# Nanobody loops on a charged helical surface

An HTH-type transcriptional regulator presents this nanobody with a mixed chemical problem. The site, formed mainly by helices and their adjoining loops, sets hydrophobic side chains among acidic residues and arginines. A binder has to cover the nonpolar surface while finding partners for the polar groups it takes away from water.

Target sequence: MGKSESEEDESGLSDDRSGSDVAIRSDDVVRQFVEHWGMMARSWGINATMGELFALLYITGTDWTADELRERLQVSRGNVSMNLRELMAWGVVHKVHRQGQRREFYRAETDVWTLFRRILSERKRRELDPTLVVLERSVETIHRDPALRELEGRIASLRQFFGLINGLASRLLTLESDDLEELRHLIEFSNGTVPAD

Starting nanobody: QGQLVESGGGLVQPGGSLRLSCADAGSISTALSTGWYRQAPGKERELVARIAIGDIIDYADFVKGRFTISRDNAKSTLYLQMNSLKPEDTAMYYCAKLVFYLRKGSIDYWGQGTRVTVSA

All structures and effects here are computed, and none has been confirmed by experiment. Numbering runs sequentially along each chain and follows no antibody convention. Each variant is made from, and compared with, the baseline, meaning the best design so far.

## CDR3 against the target helices

Replacing Y with E at position 101 yields a binder predicted to grip the target less firmly than the baseline. The tyrosine lies against target E71 and R72, whereas the glutamate variant cannot be placed reliably. Losing the ring and bringing a negative charge near E71 could both contribute. Y101 stays.

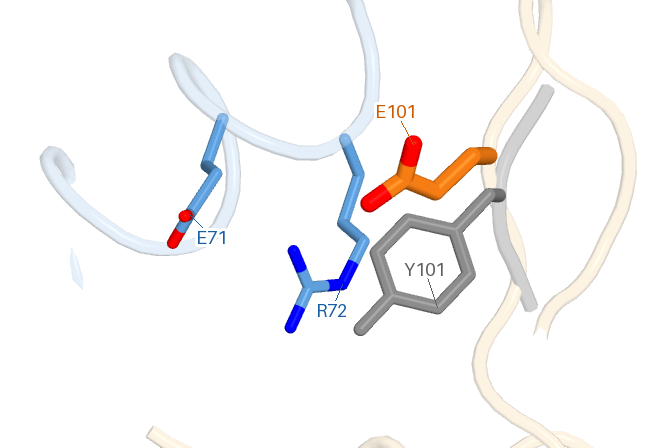
Y to E at position 101, with the old side chain in gray, the new one in orange and target E71 and R72 in blue. Here and below, any dashes link polar atoms that lie close in one sampled model; the description keeps to bonds found in a majority of the models.

If S to R at position 106 is tested, it should come out behind the baseline. The serine rests against target D27, which might seem a natural partner for arginine, but no dependable model of the new complex emerges. Perhaps the bulky guanidinium group is hard to accommodate here.

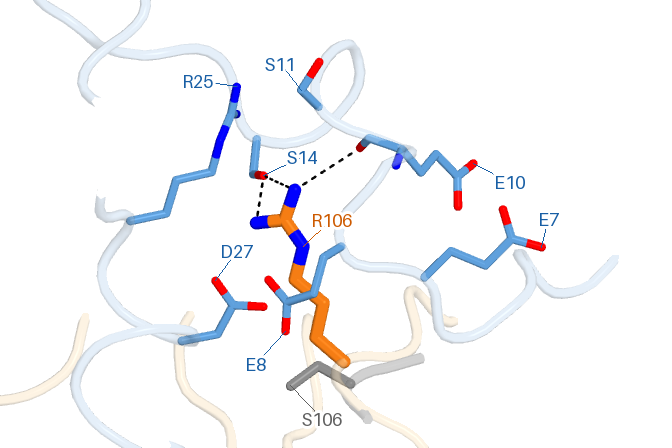
S to R at position 106, with target residues including E7, E8, E10, R25 and D27.

The binder is changed from S to D at position 106, and the prediction is a large impairment of binding. Again the binding geometry is uncertain. Since the serine sits against target D27, repulsion between neighbouring carboxylates is a reasonable inference. The baseline keeps S106.

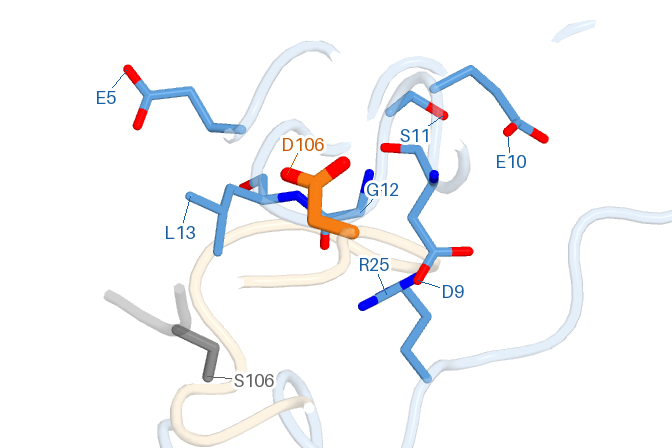
S to D at position 106, with the variant laid onto the earlier design's pose and target residues including D9, E10 and R25.

## CDR1 near target W64 and E68

With T to F at position 30, binding is expected to decrease relative to the baseline. The threonine touches target W64 and hydrogen bonds to E68 and R72, while its backbone also bonds to R72. The variant has no trustworthy pose, but phenylalanine lacks the hydroxyl and may be too large for this polar spot.

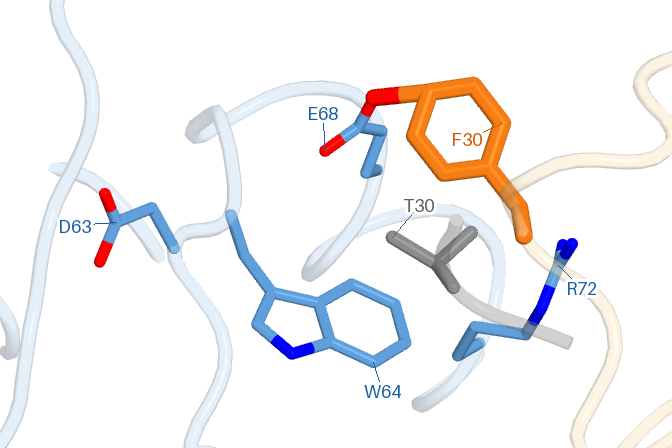
T to F at position 30, with target D63, W64, E68 and R72.

T to E at position 30 gives a binder whose modelled hold is weaker than the baseline's. Its placement is also unresolved. Glutamate is polar, but it cannot donate a hydrogen bond as threonine does, and its charge probably sits poorly beside target E68. T30 is retained.

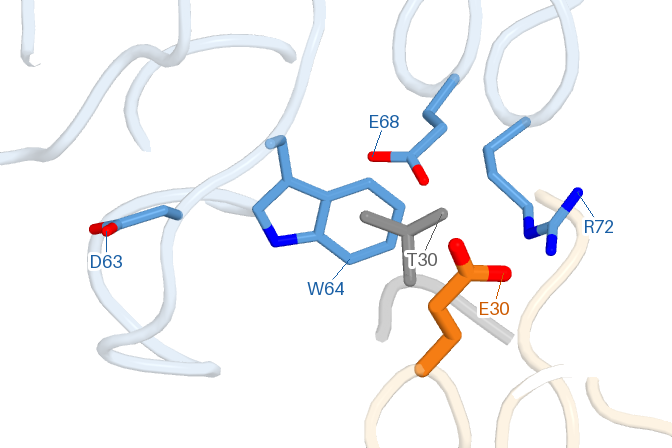
T to E at position 30, with target D63, W64, E68 and R72.

Put to the test, S to R at position 29 should finish ahead of the baseline. The serine only grazes target T62. The arginine reaches further, hydrogen bonding to the backbone of target D63, forming a salt bridge with E68 and lying against F105. Its length and charge appear to suit this acidic patch, although the binder also shifts and brings its R50 against target V22, so the gain may not be wholly local. R29 is carried forward.

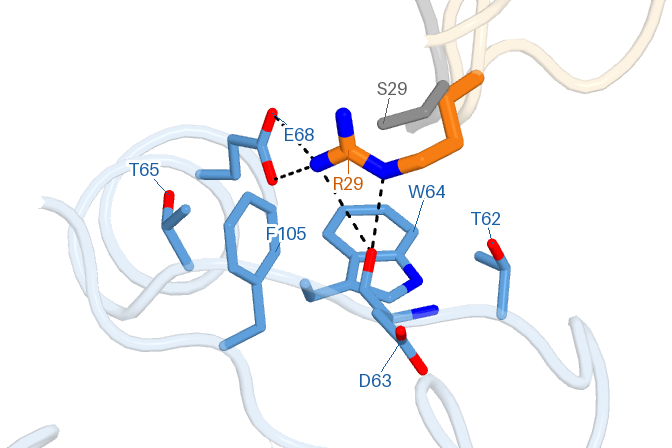
S to R at position 29, with target T62, D63, W64, T65, E68 and F105.

## The base of CDR1 and the CDR3 loop

The replacement T to V at position 34 is predicted to impair binding. Neither side chain makes lasting contact with the target, yet the pose moves. Binder R50 loses its contacts with target V22 and the G19 backbone, and binder L98 leaves target A23, while binder F100 gains target V34. Valine is close to threonine in shape, so the hydroxyl may help to position the loop from within the nanobody. T34 stays.

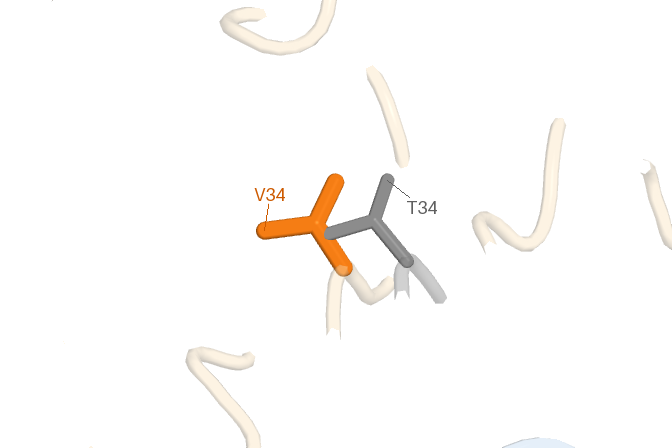
T to V at position 34, with no target residue near enough to be drawn.

When Y to E at position 101 is made on the R29 baseline, binding is expected to fall. This time the complex can be inspected. The backbone hydrogen bond to target R31 survives, but the packing against E71 and R72 disappears. As the binder shifts, its F100 picks up target V34, but its T30 loses its hydrogen bonds to target R72. The ring therefore seems to support an arrangement in which both loops engage that arginine, and the baseline keeps it.

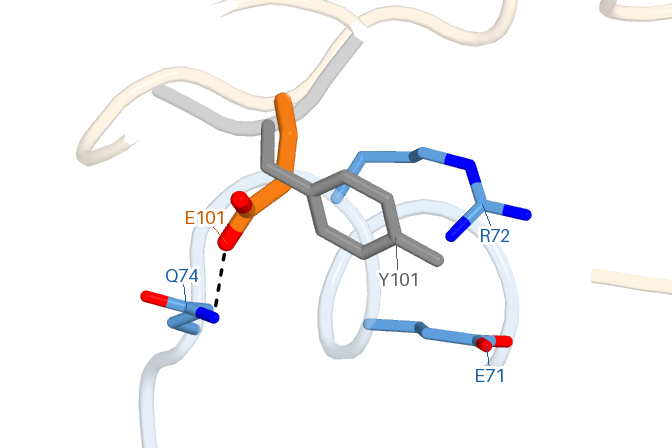
Y to E at position 101, with target E71, R72 and Q74.

G to E at position 105 yields a binder computed to grip more firmly than the baseline. Like the glycine, the glutamate only brushes target R31, so a salt bridge cannot be claimed. The pose adjusts, and hydrogen bonds appear from binder Y101 to target E71 and from the binder K104 backbone to target R31. Meanwhile binder R50 lets go of the target G19 backbone, and binder L102 of target E35. The benefit is probably indirect, perhaps because replacing glycine restricts the loop. E105 joins the baseline.

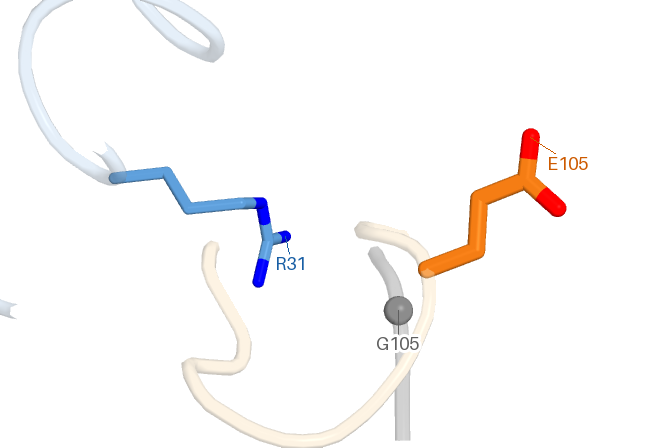
G to E at position 105, with target R31.

## Around target S26 and D27

If S to K at position 106 is tested, it should come out about level with the baseline. By now the serine hydrogen bonds to target D27 and R31. In a shifted pose, lysine keeps the packing against D27 and exchanges those bonds for a salt bridge to it, apparently an even trade. Positive charge is thus tolerable here, although arginine fares worse on the starting design. S106 remains.

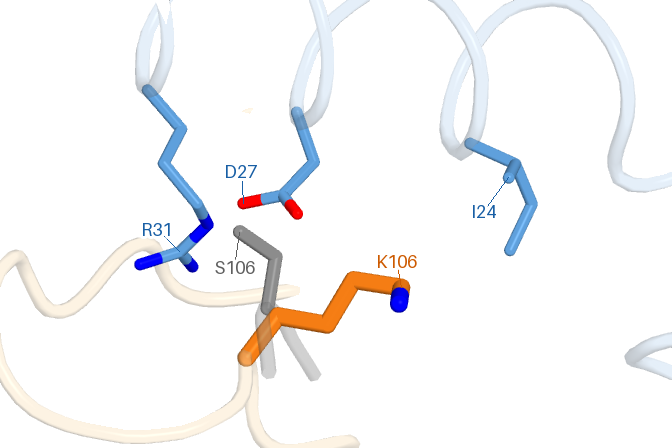
S to K at position 106, with target I24, D27 and R31.

The binder is changed from S to D at position 33, and enhanced binding is predicted. Where serine makes only glancing contact with target A23, aspartate settles against target S26 and hydrogen bonds to both its backbone and its side chain. A short carboxylate is a good acceptor for amide and hydroxyl groups, which plausibly explains the gain. Binder I53 also moves its contact from target T60 to V30. D33 is carried forward.

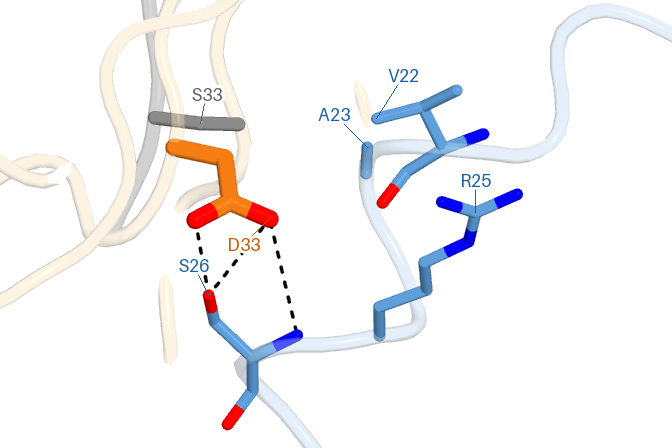
S to D at position 33, with target V22, A23, R25 and S26.

## Along the CDR1 contact surface

Once T to F at position 30 is made on this baseline, binding is expected to decrease. The threonine's packing on target W64 and its hydrogen bonds to R72 are gone, and the phenylalanine finds no stable partner. New contacts from binder I53 to target S26 and from the binder F100 backbone to target R72 evidently do not compensate. The small hydroxyl-bearing residue again seems the better fit, and it stays.

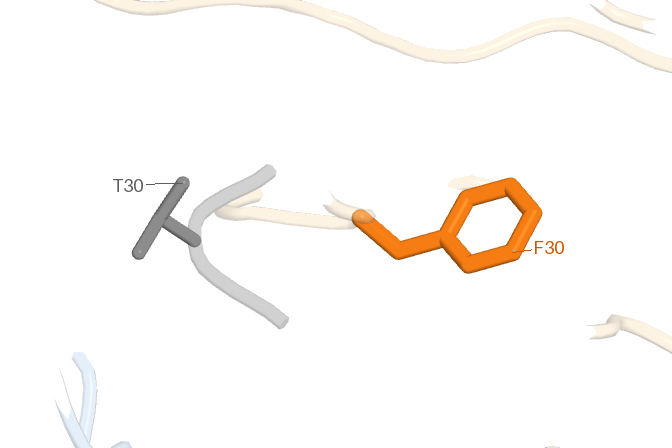
T to F at position 30, with the old binder laid onto the new pose and no target residue near enough to be drawn.

R to S at position 29 gives a binder predicted to hold on about as firmly as the baseline. The arginine's contacts with target D63, E68 and F105 go, but so does its close approach to the like charge of target R103. The binder shifts, the serine backbone bonds to target T62, and binder I53 meets target S26. These changes may cancel, suggesting that arginine's earlier advantage depends on the rest of the interface. The baseline keeps R29.

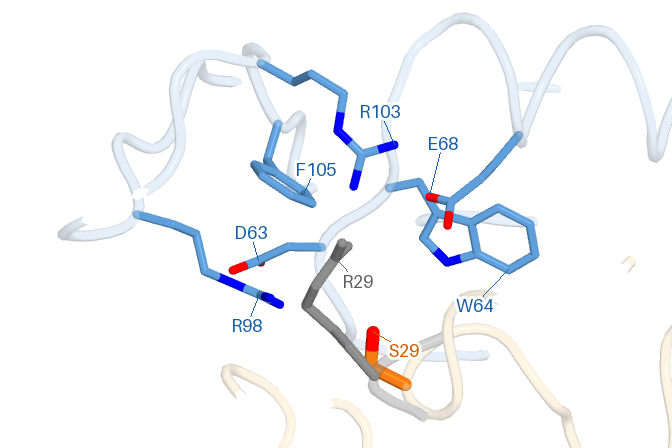
R to S at position 29, with target D63, W64, E68, R98, R103 and F105.

If tested, D to L at position 33 should fall far behind the baseline. Leucine lies against target V22 and A23 but cannot reproduce the hydrogen bonds to S26, and binder I53 returns from target V30 to T60. Hydrophobic contact looks a poor substitute for that polar anchor, so D33 is retained.

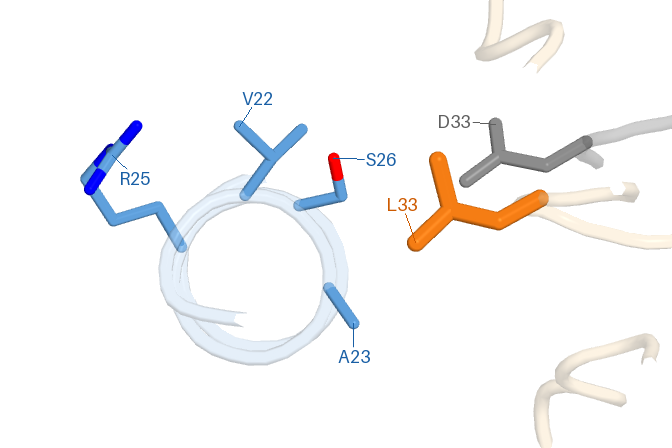
D to L at position 33, with target V22, A23, R25 and S26.

The replacement R to Y at position 29 has essentially no net effect on predicted binding. Tyrosine packs against target D63, E68 and F105, offers E68 a hydrogen bond in place of the salt bridge, and bonds through its backbone to target T62. In the shifted pose, binder I53 trades target V30 for S26, I59 and T60. This patch seems to accept several chemistries, and R29 stays.

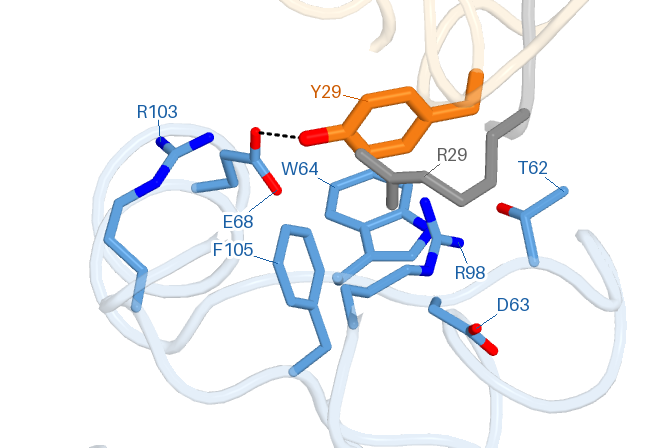
R to Y at position 29, with target T62, D63, W64, E68, R98, R103 and F105.

## The interface as a whole

The best design combines S to R at position 29, S to D at position 33 and G to E at position 105. Its interface is modelled with confidence, and its predicted binding is far better than that of the starting nanobody.

Final sequence: QGQLVESGGGLVQPGGSLRLSCADAGSIRTALDTGWYRQAPGKERELVARIAIGDIIDYADFVKGRFTISRDNAKSTLYLQMNSLKPEDTAMYYCAKLVFYLRKESIDYWGQGTRVTVSA

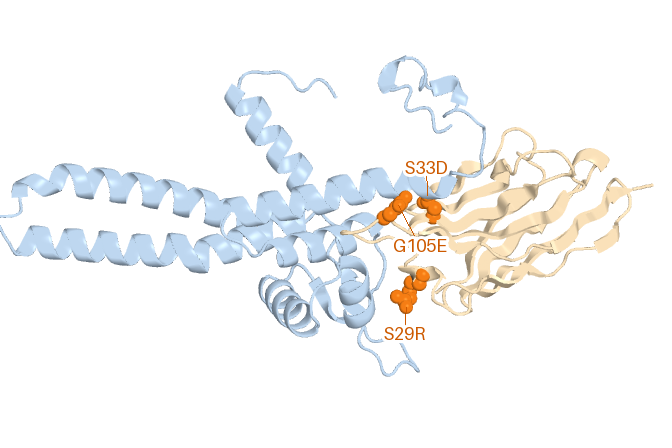
The final complex, with the target in pale blue, the binder in pale orange and the side chains of binder R29, D33 and E105 as orange spheres.

The predictions favor a CDR3 that combines packing with polar contacts. Binder Y101 supplies an aromatic face for target E71 and R72. Binder F100 and L102 cover hydrophobic target residues including V30, V34, L56 and L73, while binder R103 pairs with target E52, though no variant probes these three positions. Glutamate is preferred to glycine at binder position 105, and serine or lysine suits position 106.

In CDR1, the predictions favor a small hydrogen-bonding threonine at position 30 and an aspartate at position 33 to engage target S26. Position 29 is more permissive in the final setting, accepting arginine, serine or tyrosine. The binder replacements to avoid are phenylalanine or glutamate at 30, valine at 34, glutamate at 101, arginine at 106 and, above all, leucine at 33 and aspartate at 106.